# Shaping a minibinder for a molybdopterin synthase subunit

The starting design is a 63-residue minibinder that lays two helices and their connecting loop against the molybdopterin synthase sulfur carrier subunit of green plants.

Target: MESQGKENDNVVVDVLFFARAREIAGVSQMKLELRASSTTRDCVEELLSRFPGLEEIKGVLIVALNHEYVCEPSQLKHGDEVALIPPVSGG

Starting design: SRKAEYARIVAEPAPDFNEYARRRGLPLPVRIDASDFTEAELKWIVRLFKNAFKKLMEELANQ

Backbone model:
């Protein structure tokens, strides 16, 4: 029997690390547990805490949620996919 | 190959890809260098581009 209080407070999302982000994180995918009401901004902040090397590319990362661009923080739900996609940018 | 097909699709800038980047403050222009990505990653990005195009077409239909 699982404790109901703990499970009701968290969501688990799938984080996908593309290209250079994959090299920095050392994995292509991981599950990340976050508090209920967490947003995509909260997710990225947690990932930067766990993988400080991502600071190298944070200024150029594209964040996508369930195959859609994220321009503003979006609330996460259990099972969401969050992809970190580093394009080539600048001239 | 499937990877080559995906690479061709992501090499063409979708109209809202640079608009997204502009809103995020990313240096422009931005592009996907397919050689840095796996086939699975490119496939995921192709779906991202298709969804963005679908949203644009829905906006035009509402005019």
């Amino acid at each position: 029997m699982e404790s109901q209080g703990k499970e009701n407070d968290n969501v688990v999302v799938d984080v996908l690390f593309f290209a250079r982000a994959r090299e920095i994180a050392g994995v292509s995918q991981m599950k990340l547990e976050l508090r209920a009401s967490s947003t995509t901004r909260d997710c990225v902040e947690e990932l930067l805490s766990r993988f400080p090397g991502l600071e190298e590319i944070k200024g150029v990362l594209i964040v996508a949620l369930n195959h859609e661009y994220v321009c503003e923080p979006s609330q996460l739900k259990h099972g969401d996919e969050v992809a970190l996609i580093p394009p080539v940018s600048g001239g | 190959s499937r990877k080559a097909e995906y690479a061709r699709i992501v090499a063409e800038p979708a109209p809202d890809f640079n608009e997204y980047a502009r809103r995020r403050g990313l240096p422009l222009p931005v592009r996907i260098d397919a050689s840095d990505f796996t086939e699975a990653e490119l496939k995921w990005i192709v779906r991202l581009f298709k969804n963005a195009f679908k949203k644009l077409m829905e906006e035009l239909a509402n005019q």

The binder's first helix rests on target Ile62 and Tyr69, and its loop follows the target's tail around Pro87. Its second helix sets Trp44, Ile45 and Leu48 on a largely hydrophobic sheet that includes target Phe18, Ala64 and Ile85. All structures and binding effects here are computed estimates, presumably reasonable but never measured.

## 1. N51D

Binder Asn51, in the second helix, hydrogen-bonds to the backbone of target His67. What does N51D do?

Prediction: Binding is expected to stay about the same, and the starting design remains the current lead. Aspartate loses the hydrogen bond but rests against His67, suggesting that the bond is dispensable.

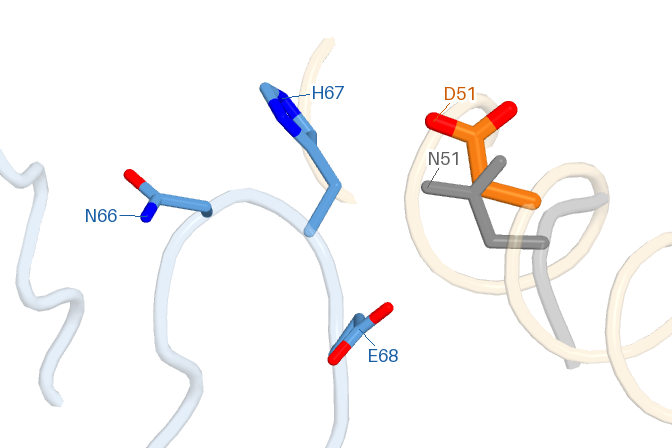
N51D beside target Asn66, His67 and Glu68, with the old side chain gray, the new one orange and target residues blue. Only one of the repeated predictions is pictured each time, with dashes for its possible hydrogen bonds; the text follows the consensus of the predictions, so the two can differ.

## 2. F17V and D36L

The binder's first-helix Phe17 touches target Ile62 and Tyr69, while its loop Asp36 grazes target Ala19, Arg22 and Val88. How does F17V with D36L fare?

Prediction: Computed affinity hardly moves, and neither mutation is kept. Val17 retains only Tyr69, while Leu36 meets target Ser89, so losses and gains may cancel.

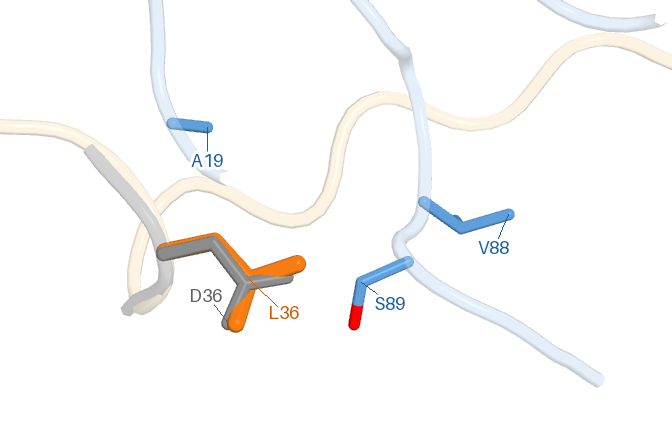
D36L with target Ala19, Val88 and Ser89.

## 3. L48F

Binder Leu48 nestles against target Ala64, His67, Glu68 and Tyr69. What follows from enlarging it with L48F?

Prediction: This design is a poorer predicted binder. The ring adds target Ile62, but binder Tyr20 loses that same partner, so the extra bulk may displace the first helix.

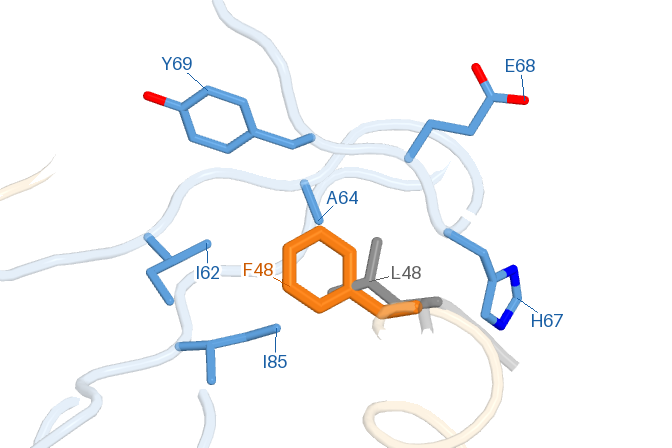
L48F among target Ile62, Ala64, His67, Glu68, Tyr69 and Ile85.

## 4. R31L and F37L

In the binder's loop, Arg31 pairs backbones with target Val88, and Phe37 covers target Phe18, Ala19 and Ile85. What about R31L with F37L?

Prediction: The pair is expected to reduce affinity. The backbone pairing disappears, and Leu37 falls short of Ile85. Either loss could be responsible.

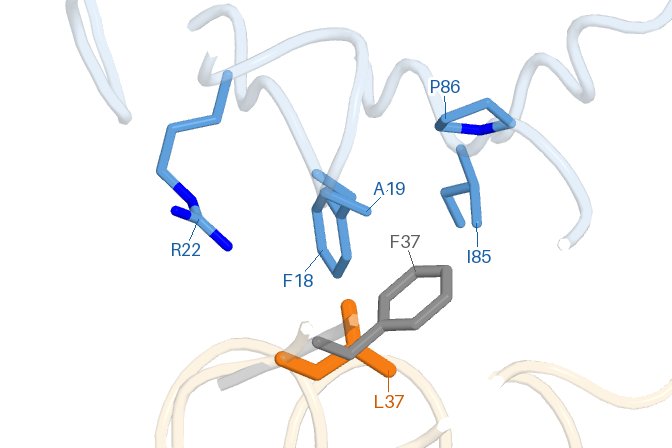
F37L with target Phe18, Ala19 and Ile85.

## 5. A4E and F37Y

Binder Ala4, in the first helix, has no lasting target contact, whereas binder Phe37 lies on target Phe18, Ala19 and Ile85. What do A4E and F37Y bring?

Prediction: Together they are predicted to boost binding, and this design becomes the current lead. Tyr37 preserves the ring's packing and hydrogen-bonds to the backbone of target Pro86. Its hydroxyl is a plausible cause, though neither mutation is tested alone.

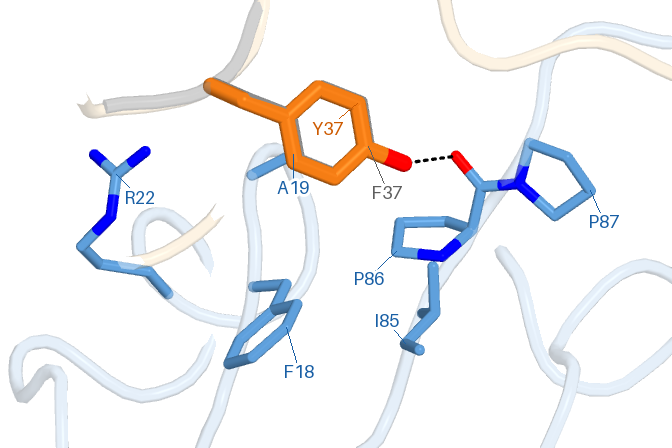
F37Y with target Phe18, Ala19, Ile85 and Pro86.

## 6. L26R

Leu26, in the binder's loop, leans on target Val60 and Ile62. How does L26R compare?

Prediction: It is inferior by the score. Arg26 finds no stable partner, and binder Phe17 and Tyr20 leave target Tyr69. Removing leucine's hydrophobic packing may loosen the neighboring helix.

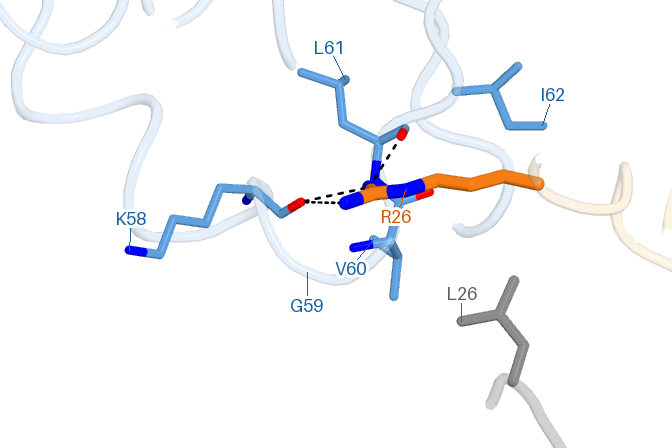
L26R near target Val60, Leu61 and Ile62, with the old binder overlaid on the new pose.

## 7. D16Y and A21L

In the binder's first helix, Asp16 touches target Tyr69 and Ala21 has no regular partner. What happens with D16Y and A21L?

Prediction: The mutations are predicted to diminish binding. Leu21 reaches Tyr69, but Tyr16 does not, and binder Phe17 and Leu26 lose target Ile62. The larger side chains may shift the helix.

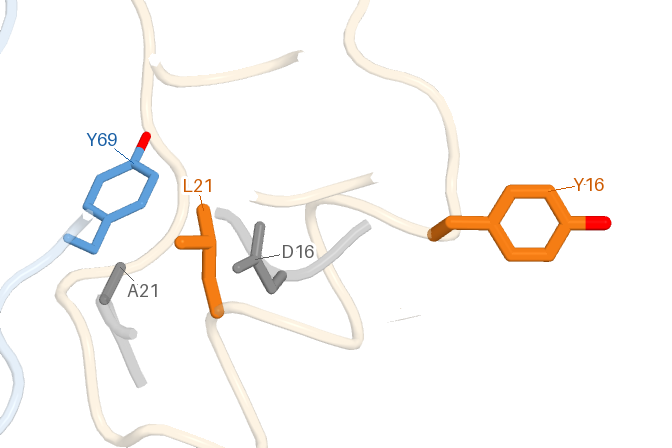
A21L and D16Y near target Tyr69, with the old binder overlaid on the new pose.

## 8. F17L and R47V

Binder Phe17 contacts target Ile62 and Tyr69, and Arg47, in the binder's second helix, lies against target His67. Where do F17L and R47V take us?

Prediction: Expected affinity falls. Val47 still touches His67, while Leu17 disengages. Lost first-helix packing may contribute, although the earlier F17V design tolerates a smaller residue and R47V could share the blame.

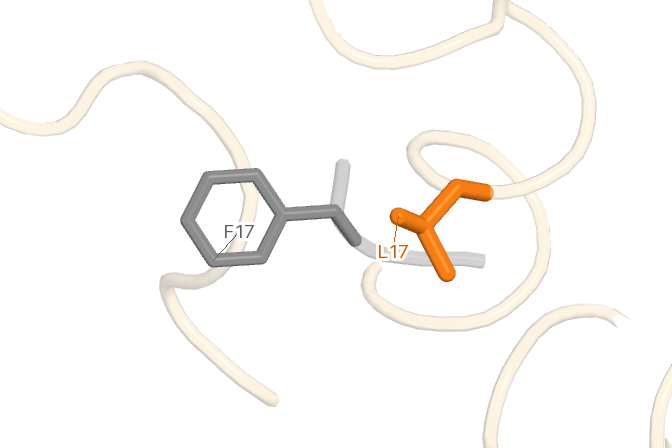
F17L, with the old binder overlaid on the new pose and no target residue close enough to draw.

## 9. V46A

Val46, in the binder's second helix, makes no sustained target contact. Does V46A matter?

Prediction: It is expected to enhance affinity, and it joins the current lead. Ala46 also stays off the target. Elsewhere, binder Tyr20 regains a hydrogen bond to the backbone of target Val63, but local contacts do not explain the gain.

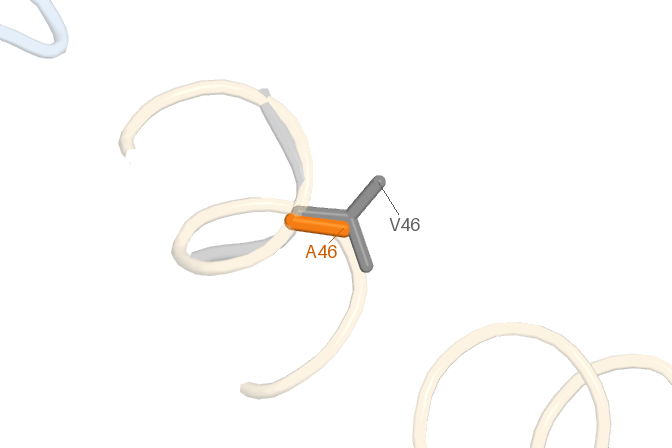
V46A, with no target residue close enough to draw.

## 10. P13Y

Pro13, in the binder's first helix, has no consistent target partner. What does P13Y change?

Prediction: This design is a better predicted binder and becomes the current lead. Tyr13 makes no lasting contact, but binder Ala21 and Arg24 now meet target Tyr69, and binder Val30 takes over target Ile62 from the first helix. Removing proline's backbone constraint may let that helix resettle.

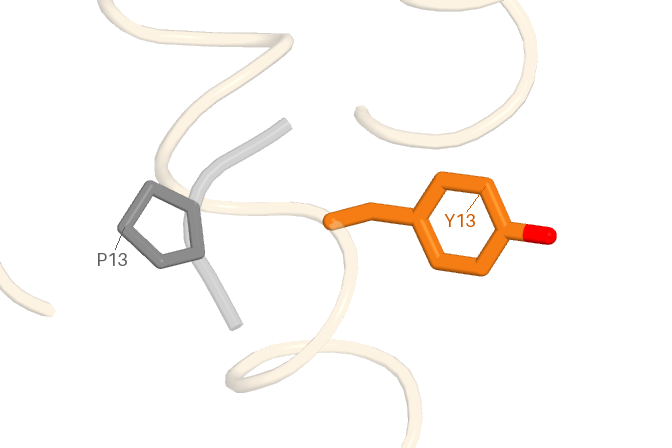
P13Y, with the old binder overlaid on the new pose and no target residue close enough to draw.

## 11. E41Y

Glu41, in the binder's second helix, touches target Phe18, hydrogen-bonds to the backbone of target Ala19 and forms a salt bridge with target Arg22. How does E41Y fare?

Prediction: It is predicted to diminish binding sharply. Tyrosine keeps Phe18 but turns toward target Leu16, Ser28 and Gln29, and binder Tyr37 loses packing. Its new hydrogen bonds apparently cannot replace glutamate's charged anchor.

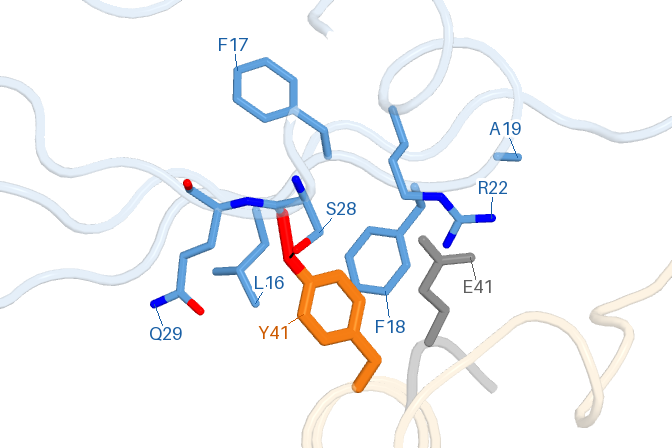
E41Y among target Leu16, Phe18, Ala19, Arg22, Ser28 and Gln29.

## 12. L48I

Binder Leu48 now touches target Ala64, His67 and Glu68. What does moving its branch point with L48I do?

Prediction: The result is a poorer predicted binder. Ile48 loses Glu68, and binder Trp44 loses target Ile85 and its hydrogen bond to target Glu81. Taken with L48F, this suggests that the site favors leucine's particular shape.

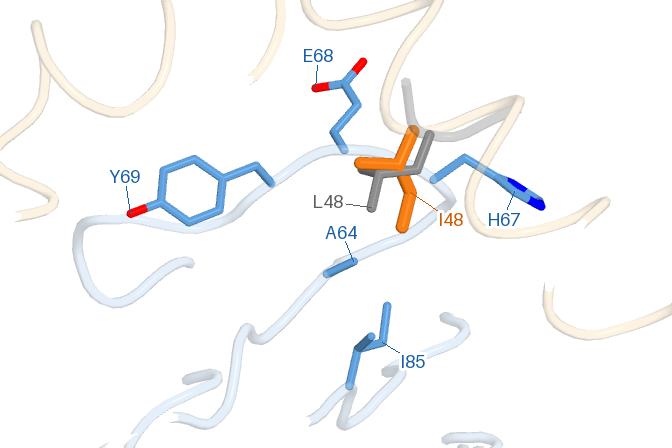
L48I with target Ala64, His67, Glu68 and Ile85.

## 13. L26R

In the current lead, binder Leu26 only brushes target Ile62 and Tyr69. What does L26R do in this setting?

Prediction: Modelled binding is essentially level, so leucine stays. Arg26 hydrogen-bonds to the backbones of target Val60 and Leu61 and rests on Tyr69. Compared with the earlier attempt, it probably has less packing to lose and new bonds to compensate.

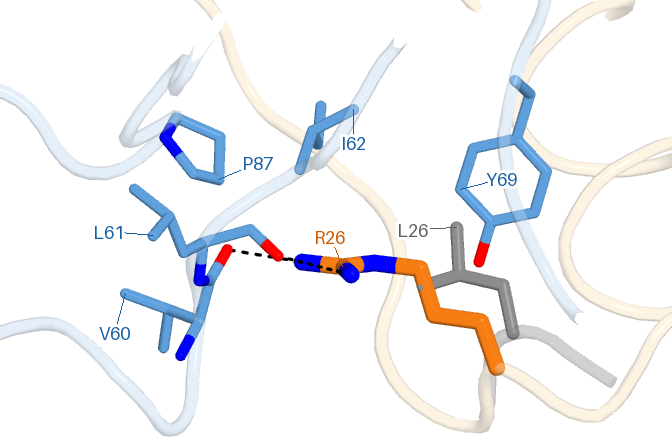
L26R with target Val60, Leu61, Ile62 and Tyr69.

## 14. R47K

Binder Arg47 lies along target His67. What is the effect of R47K?

Prediction: The designs are comparable by the score, and arginine stays. Lysine makes the same contact, presumably because it too offers a long, flexible chain.

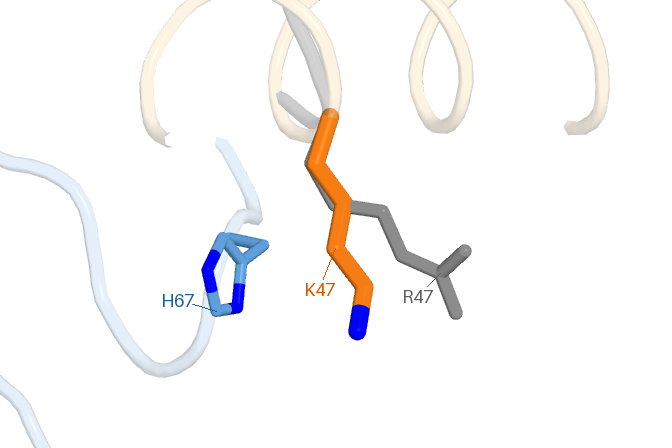
R47K beside target His67.

## 15. R31A

Binder Arg31 forms a backbone-to-backbone hydrogen bond with target Val88. What comes of R31A?

Prediction: Expected affinity is little changed, and the current lead stands. Ala31 merely grazes Val88, so both arginine and the bond seem dispensable. This hints that F37L drives the earlier loss alongside R31L, though the substitution and background differ.

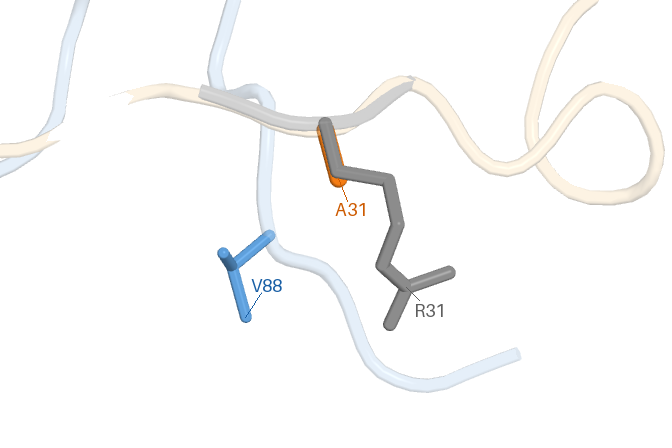
R31A beside target Val88.

## 16. V30Y

Val30, in the binder's loop, sits against target Ile62 and Pro87. How does V30Y compare?

Prediction: It is expected to reduce affinity greatly. Tyr30 holds neither partner, binder Ile32 loses target Pro87, and binder Tyr37 loses target Ile85. The ring is probably too large and pries the loop away.

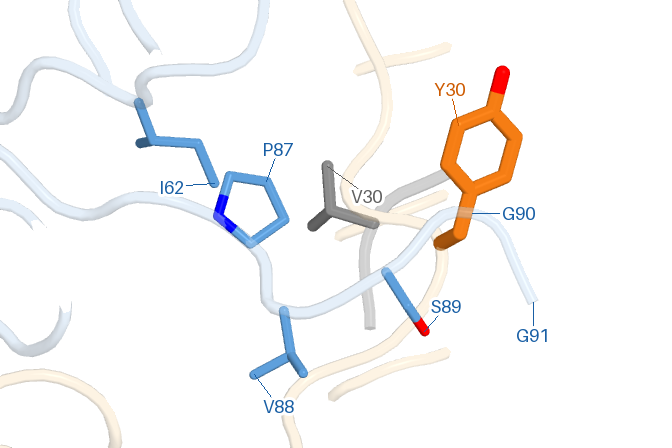
V30Y near target Ile62 and the tail from Pro87 to Gly91.

## What this target wants

The best design is design 10, carrying A4E, P13Y, F37Y and V46A. It is a far better predicted binder than the start, and its interface is modelled with confidence.

Final design: SRKEEYARIVAEYAPDFNEYARRRGLPLPVRIDASDYTEAELKWIARLFKNAFKKLMEELANQ

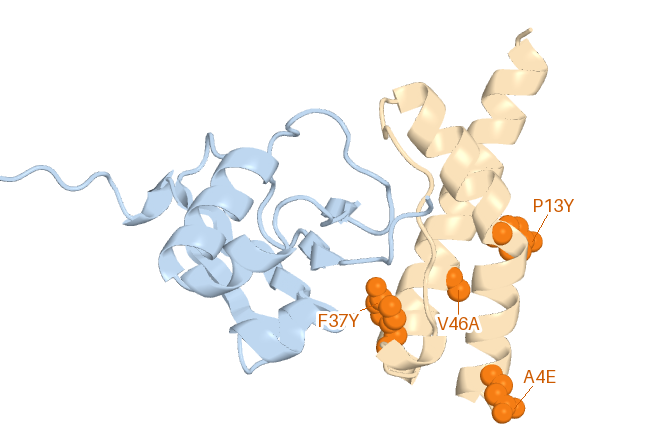
The final complex, with the target pale blue, the binder pale orange and side chains that differ from the start as orange spheres.

The predictions favor a hydrophobic second-helix face on the target's sheet: binder Trp44 and Ile45, both left unvaried, and leucine at 48. Beside it, they favor binder Glu41 paired with target Arg22. In the loop, they favor compact Val30 against target Ile62 and Pro87, and probably Tyr37, which combines ring packing with a hydrogen bond. The first helix covers target Tyr69.

Away from the interface, binder Tyr13 and Ala46 are preferred, for uncertain reasons. Binder positions 31, 47 and 51 tolerate the single mutations tried, while position 26 depends on its surroundings. The predictions argue against bulk at 30, reshaping Leu48 and trading the charge at 41 for an aromatic ring.